Interviewer: The target is NifQ, with this sequence: MNTTLNESSDSRYSKLEMLKLEREVMVFLQGYAKNRYSKYVIAPHIAAMSLQMNHLYEAMGFKNRVQMGKYMKCHFPKLAELKPVDKLWKKFLYDSINRVAPFCFTCKDNSNCFACQLAG

The starting binder is: DLREEIKKLLKKAGFSEKKQEEIVNFAYENGLKFSLALILAEVPPEERKEVAREYLKFLKEEMNMDSEKAKKLEEKLEKILQ

Here is the predicted structure of the unmutated complex.
């Protein structure tokens, strides 16, 4: 099974840095998990999907950002209350840990993310 | 070395050196390199078997992992974690 991300992509992070990002996103989400399943299964899954090149909702298998938002409200309701309406979920997660997502240049749909697009 | 960094996380979580090696090898052989090790490093020891079971069930039901593969992996992983 091919489990390796496409390393010929324009990611600016080494594999060790990617591991660190995944852990940081996971731990951050775990602090807001509604229950044990959200904490130990869903949070790690979202953290892993947040490293992919595509939009987070696409990596999660959702059709649109509304479905992504409902999912996040279901598993992390207090975090969903904190997210600015005009910020996309992947951008919000990485801002919350003071990092830039590996393929952040796909965040152009969030008009408040000029710095993110320029970074990459 | 990525394998060594994963072993460091498992060591902090209280896994013996033998278990660190077993978990890392299991994860790499089955394409679960980062996520499995990160899950196990953050889960309290008494919950590890149940969480591992729930994670593999999630992979089977939500991520379309083959049912026979998931069952075999669950059995092997529970042996490692006993």
């Amino acid at each position: 099974m091919n489990t390796t991300l496409n390393e010929s992509s324009d990611s600016r992070y080494s594999k060790l840095e990617m591991l660190k990002l995944e852990r940081e996103v996971m731990v951050f989400l775990q602090g807001y998990a509604k229950n044990r399943y959200s904490k130990y299964v869903i949070a790690p899954h979202i953290a892993a999907m947040s490293l992919q090149m595509n939009h987070l909702y696409e990596a999660m298998g959702f059709k649109n950002r509304v479905q992504m938002g409902k999912y996040m409200k279901c598993h992390f309701p207090k975090l969903a209350e904190l997210k600015p309406v005009d910020k996309l979920w992947k951008k919000f997660l990485y801002d919350s840990i003071n990092r830039v997502a590996p393929f952040c240049f796909t965040c152009k749909d969030n008009s408040n993310c000029f710095a993110c697009q320029l970074a990459g | 070395d990525l394998r060594e960094e994963i072993k460091k996380l498992l060591k902090k979580a209280g896994f013996s050196e033998k278990k660190q090696e077993e978990i890392v090898n299991f994860a790499y052989e089955n394409g679960l390199k980062f996520s499995l090790a990160l899950i196990l490093a953050e889960v309290p020891p008494e919950e590890r078997k149940e969480v591992a079971r729930e994670y593999l069930k999630f992979l089977k039901e939500e991520m379309n992992m083959d049912s026979e593969k998931a069952k075999k992996l669950e059995e092997k992983l529970e042996k490692i974690l006993q």

All structures and binding effects discussed here are computed, not measured.

If we swap in L38W, does the binder hold on any differently?

Designer: Binder L38, in helix 3, nestles among target L19, E22, R23 and M26. The mutant is predicted to hold far less well. Tryptophan keeps those neighbours, but binder S35 loses its hydrogen bond to target E22, suggesting that the bulky ring disturbs the fit.

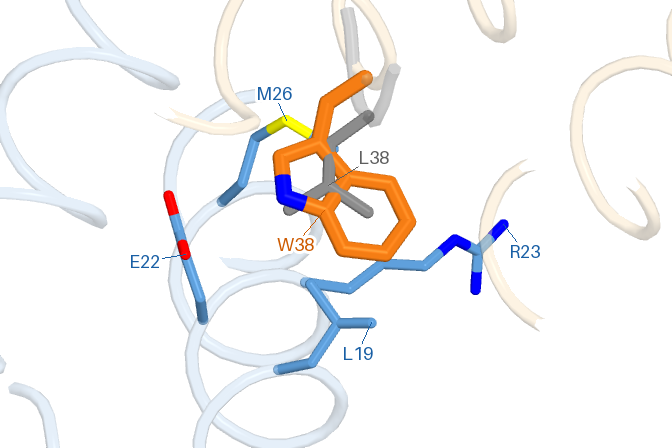
L38W beside target L19, E22, R23 and M26, with the old side chain gray, the new orange and target residues blue. Throughout, dashed lines are the polar contacts of just the one model drawn; the discussion ignores those that don't recur across predictions.

Interviewer: Imagine changing only E42K. How would affinity compare?

Designer: Binder E42 forms a salt bridge with target R23 and touches M26. Predicted affinity is lower. Lysine only grazes the target, probably repelled by that arginine.

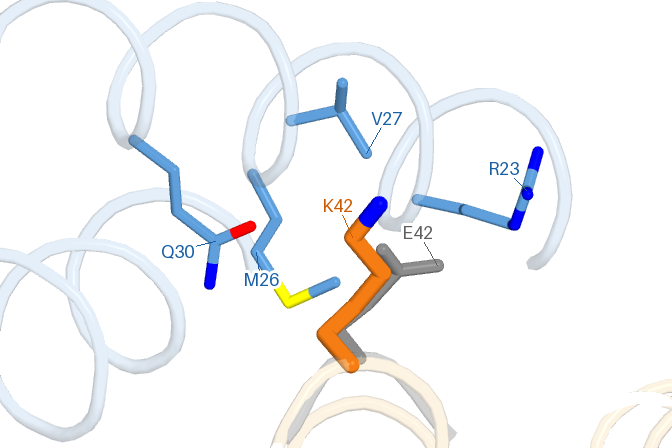
E42K beside target R23, M26, V27 and Q30.

Interviewer: Is N30D/S35A/E54K harmful or helpful?

Designer: Binder N30 has no steady contact, S35 hydrogen-bonds to target E22, and E54 pairs with target R36. The combination is predicted to be very harmful. No reliable binding pose emerges, perhaps because both polar links are removed.

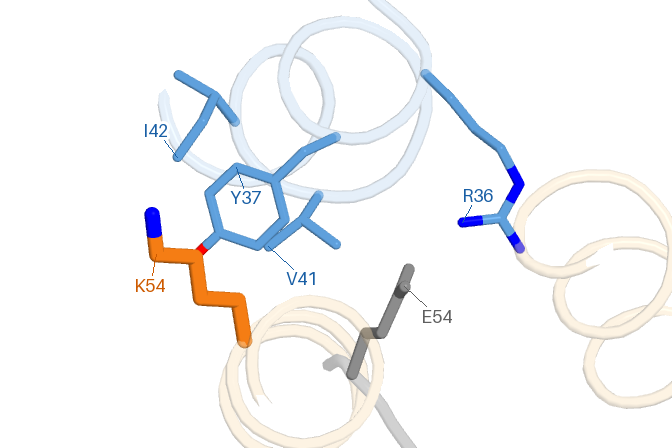
E54K overlaid on the earlier pose, near target R36, Y37, V41 and I42.

Interviewer: Does E42L lose or gain affinity?

Designer: This replaces the glutamate paired with target R23, and predicted affinity falls sharply. Leucine touches target M26 and V27, but that apparently cannot replace the salt bridge, which lysine also lacks.

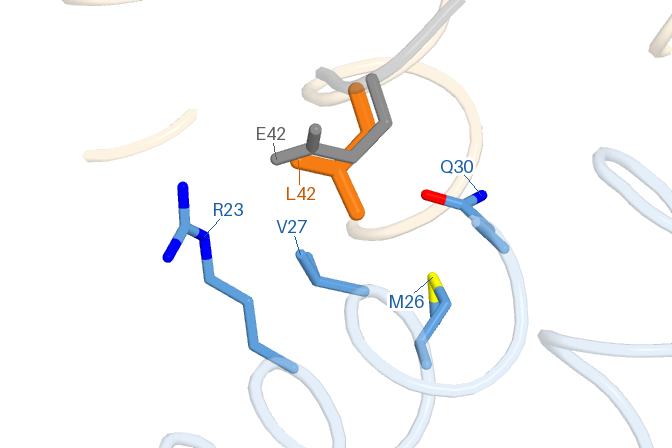
E42L beside target R23, M26, V27 and Q30.

Interviewer: Does E5L/L9V/E54K change the binder's hold?

Designer: In helix 1, binder E5 touches target L16 and L9 touches target R23; in helix 4, E54 pairs with target R36. The predicted hold is far weaker, with no dependable pose. Lysine near arginine could contribute, but so could altered packing.

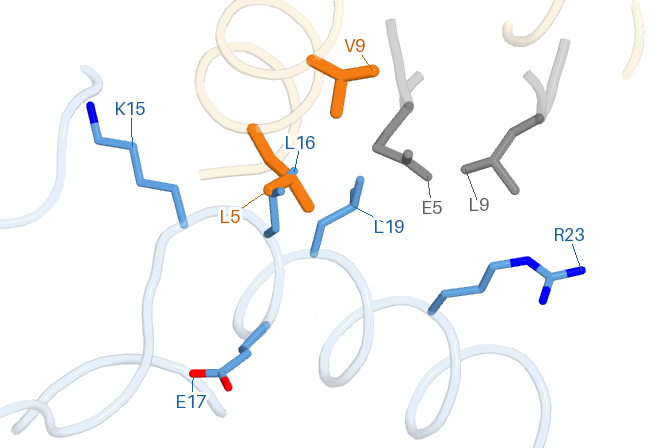
E5L/L9V overlaid on the earlier pose, near target K15, L16, L19 and R23.

Interviewer: How would L2M/K33A/L38I compare?

Designer: Binder L2 rests on target K15 and L19, K33 has no steady contact, and L38 sits between target L19 and M26. Expected affinity is far lower, and the pose is uncertain. Reshaping both leucines may spoil the fit, though neither change is isolated.

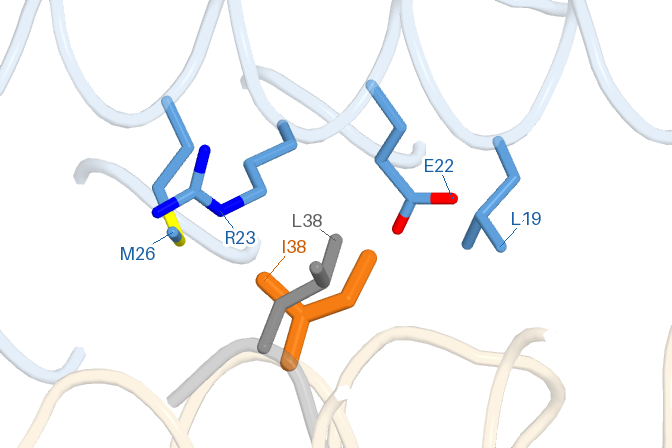
L38I beside target L19, E22, R23 and M26.

Interviewer: Does G31Y help or harm the complex?

Designer: Binder G31 lies in a loop, without lasting target contact. The prediction is severe harm, with no settled pose. Contacts don't explain this; the loop may need glycine's backbone freedom.

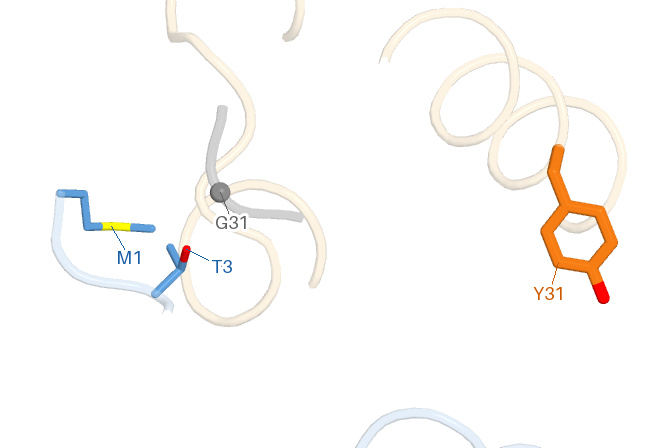
G31Y overlaid on the earlier pose, near target M1 and T3.

Interviewer: Is affinity gained or lost with F34P?

Designer: Binder F34, at the start of helix 3, leans on target L19. A large gain is predicted, making this mutant the current lead. Proline still touches that leucine, while binder E47 loses its salt bridge to target R36. Contacts don't explain the gain, but proline often suits a helix's first turn and may steady it.

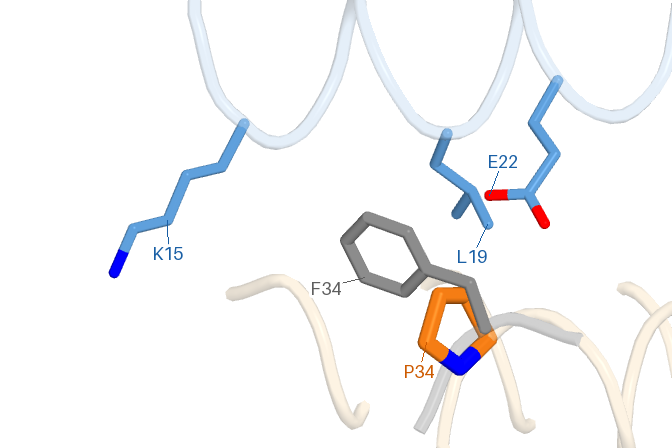
F34P beside target K15, L19 and E22.

Interviewer: If we add I39F to that lead, does its hold change?

Designer: Binder I39 lies against target P44. The modelled hold is much weaker. Phenylalanine also reaches target Y40, but binder I6 and I9's position, here L9, lose target L19 and R23 respectively. The ring may lever helix 1 away.

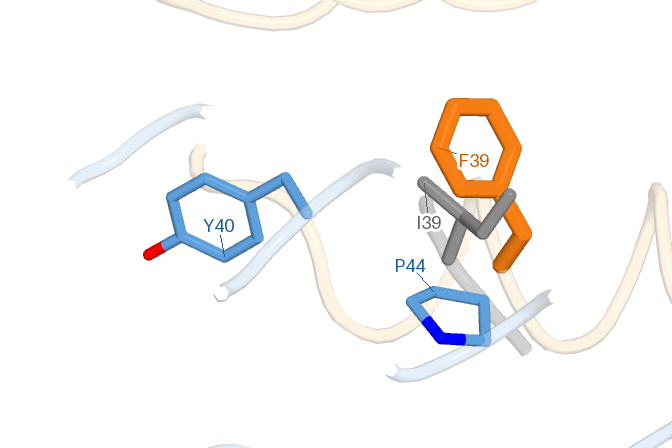
I39F beside target Y40 and P44.

Interviewer: Picture the current lead with only V51A. How does affinity compare?

Designer: Binder V51 meets target Y40. Computed affinity is far lower. Alanine still touches that ring, but binder P44 leaves it, F58 leaves target I42, and E54 loses its salt bridge. The smaller side chain may let helix 4 settle differently.

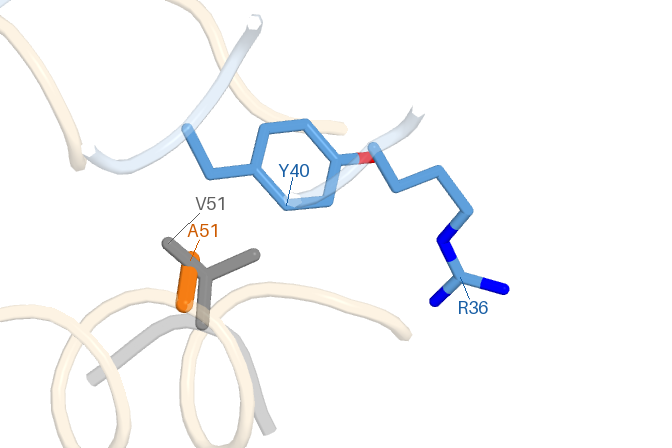
V51A beside target R36 and Y40.

Interviewer: Is S35T/V43A/E54D helpful or harmful?

Designer: These binder residues engage target E22, Y40 and R36, respectively. The mutant is predicted to be very damaging and has no reliable pose. Any of those contacts might be disturbed, so the cause is unclear.

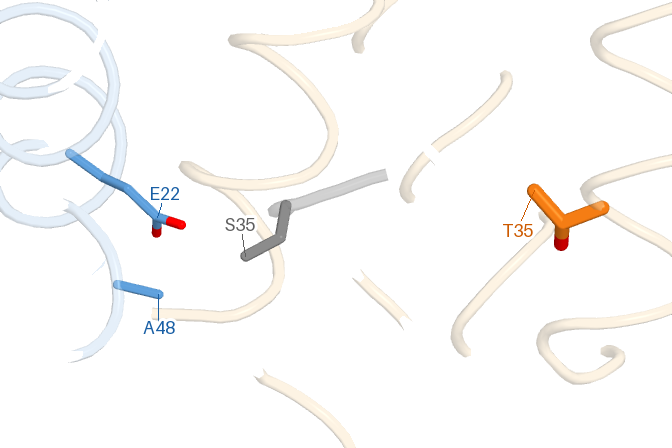
S35T overlaid on the earlier pose, near target E22 and A48.

Interviewer: Does L9I/K33G/E54D lose or gain affinity?

Designer: Binder L9 touches target R23, loop residue K33 has no steady partner, and E54 pairs with target R36. The mutant gains predicted affinity and becomes the current lead. Binder I9 keeps target R23 and, along with binder E5, now reaches target L19. Binder D54 trades the salt bridge for contact with target Y37, while G33 stays unengaged. Fuller packing around the target leucine may help, but no mutation earns separate credit.

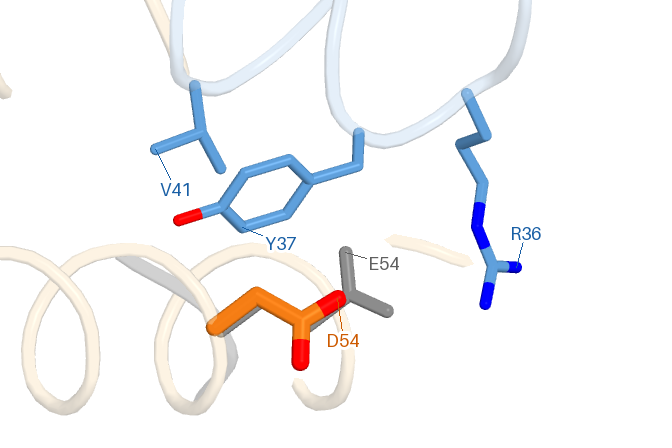
E54D beside target R36, Y37 and V41.

Interviewer: Does S35T alone alter this lead's hold?

Designer: Binder S35 hydrogen-bonds to target E22. The predicted hold is far weaker, with no trustworthy pose. Threonine retains a hydroxyl, so its extra methyl may crowd the site or strain the helix. That could also explain the S35T/V43A/E54D result.

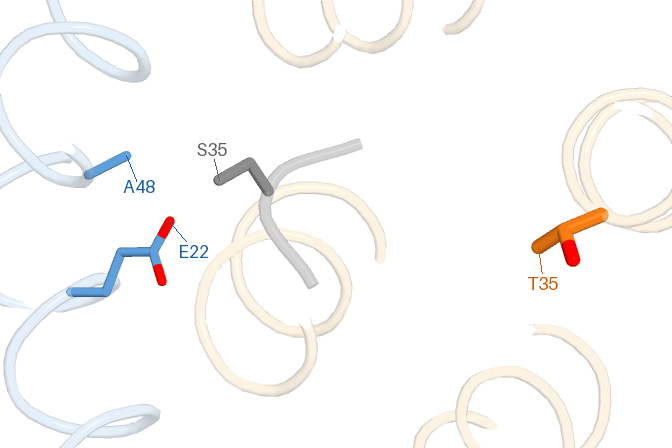
S35T overlaid on the earlier pose, near target E22 and A48.

Interviewer: Suppose the only difference is K57N. Where does affinity stand?

Designer: Binder K57 makes no sustained target contact. Predicted affinity is roughly unchanged, so the current lead stays. Binder E47 regains its salt bridge to target R36, but asparagine also lacks a partner, probably explaining the tolerance.

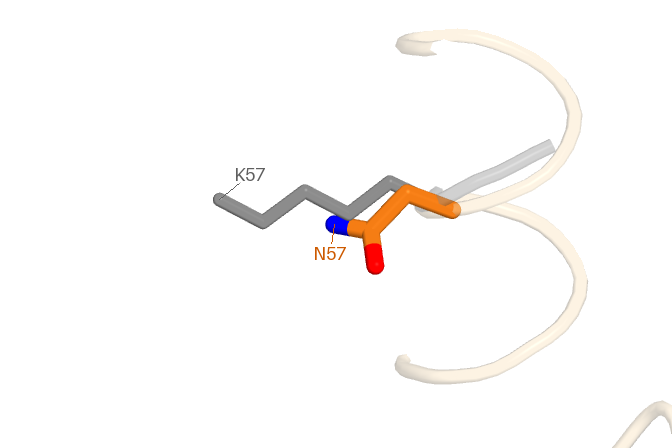
K57N, with no target residue near enough to draw.

Interviewer: Is I6M harmful or helpful?

Designer: Binder I6 presses against target L19. Methionine is predicted to be very harmful, leaving the pose unresolved. Its longer, flexible chain may support helix 1 less well.

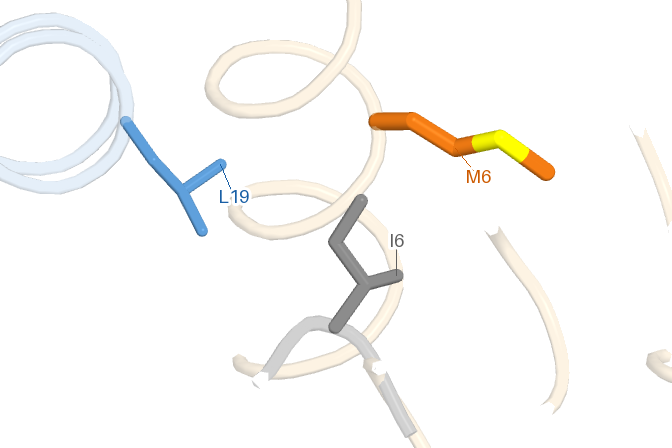
I6M overlaid on the earlier pose, near target L19.

Interviewer: Does P44A/E50D/D54P gain or lose affinity?

Designer: Binder P44 touches target Y40, E50 forms a salt bridge with target R36, and D54 touches target Y37. A large loss is predicted. All three positions disengage, the pose shifts, and helix 1 sheds contacts. Proline within helix 4 may distort it, though the other mutations could contribute.

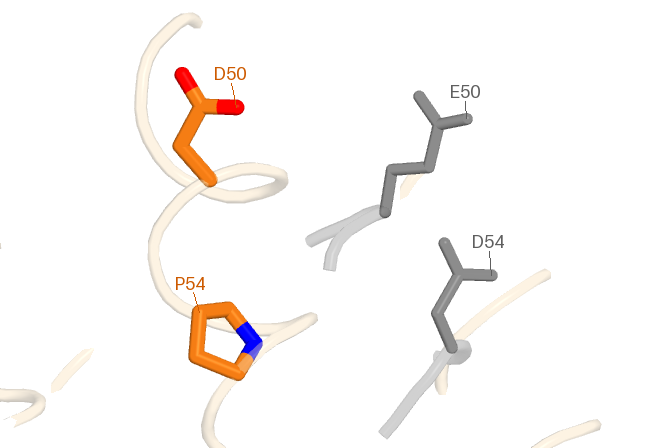
E50D/D54P, with the old binder overlaid on the new pose and no target residue near enough to draw.

Interviewer: With S35N/P44V/E47Q, does the binder hold differently?

Designer: Binder S35 bonds to target E22, binder P44 meets target Y40, and E47 only brushes target R36 and Y40. The predicted hold is weaker. Asparagine keeps the hydrogen bond and adds one to the backbone of target P44, valine disengages, and glutamine stays peripheral. Losing the binder's loop proline may outweigh the added bonding.

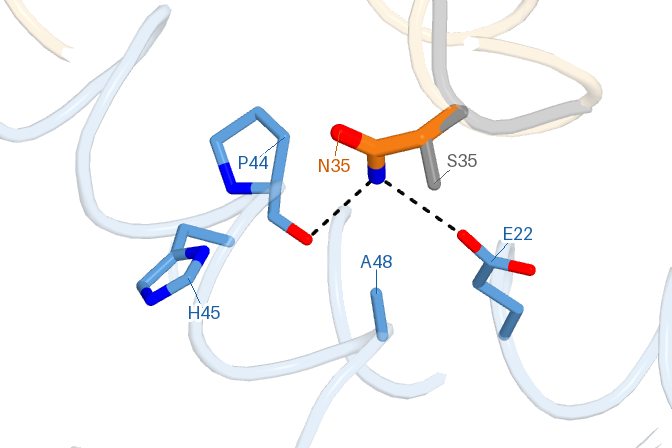
S35N beside target E22, P44, H45 and A48.

Interviewer: How would D1V/P34I/L38Q compare with the current lead?

Designer: Binder D1 skims target L16, P34 touches target L19, and L38 contacts target L19, E22, R23 and M26. Expected affinity is far lower. Valine has no steady contact, isoleucine keeps proline's, and glutamine loses target L19 and R23. A polar amide probably suits this patch poorly, though removing proline may also matter.

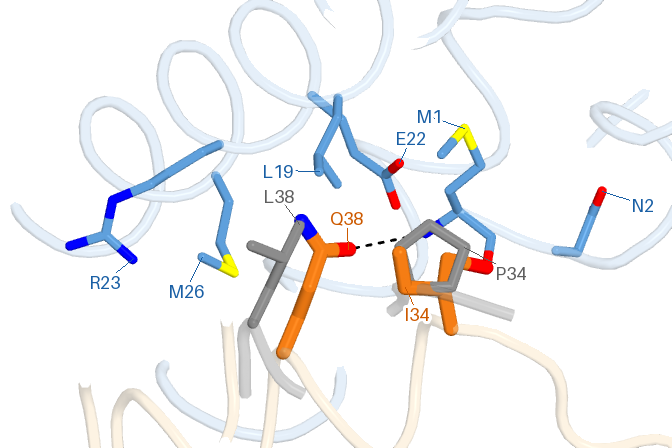
P34I/L38Q beside target L19, E22, R23 and M26.

Interviewer: Which design comes out best overall?

Designer: The one carrying L9I/K33G/F34P/E54D is predicted to bind far better than the start, with a confidently modelled interface. Its sequence is: DLREEIKKILKKAGFSEKKQEEIVNFAYENGLGPSLALILAEVPPEERKEVARDYLKFLKEEMNMDSEKAKKLEEKLEKILQ

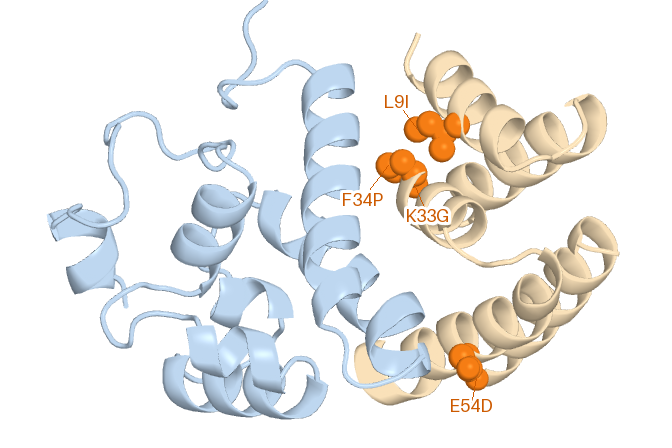
The final complex, with the target pale blue, the binder pale orange and side chains that differ from the start as orange spheres.

Interviewer: What does this target want from a binder?

Designer: The predictions favor closely fitting nonpolar side chains around target L19, supplied by binder L2, I6, I9, P34 and L38. Proline at 34 is the clearest single improvement. Beside that patch, they favor a small hydrogen-bond donor, binder S35, facing target E22, and an acid, binder E42, facing target R23.

Further along, binder I39 covers target P44, while binder V43, P44 and V51 gather around target Y40. Binder E50 pairs with target R36, binder D54 touches target Y37, and binder F58 and M63 meet target H45.

The predictions argue against large rings at binder positions 38 and 39, methionine at 6, threonine at 35, alanine at 51, and losing the acid at 42. They also favor keeping binder G31, even though it has no steady contact with the target.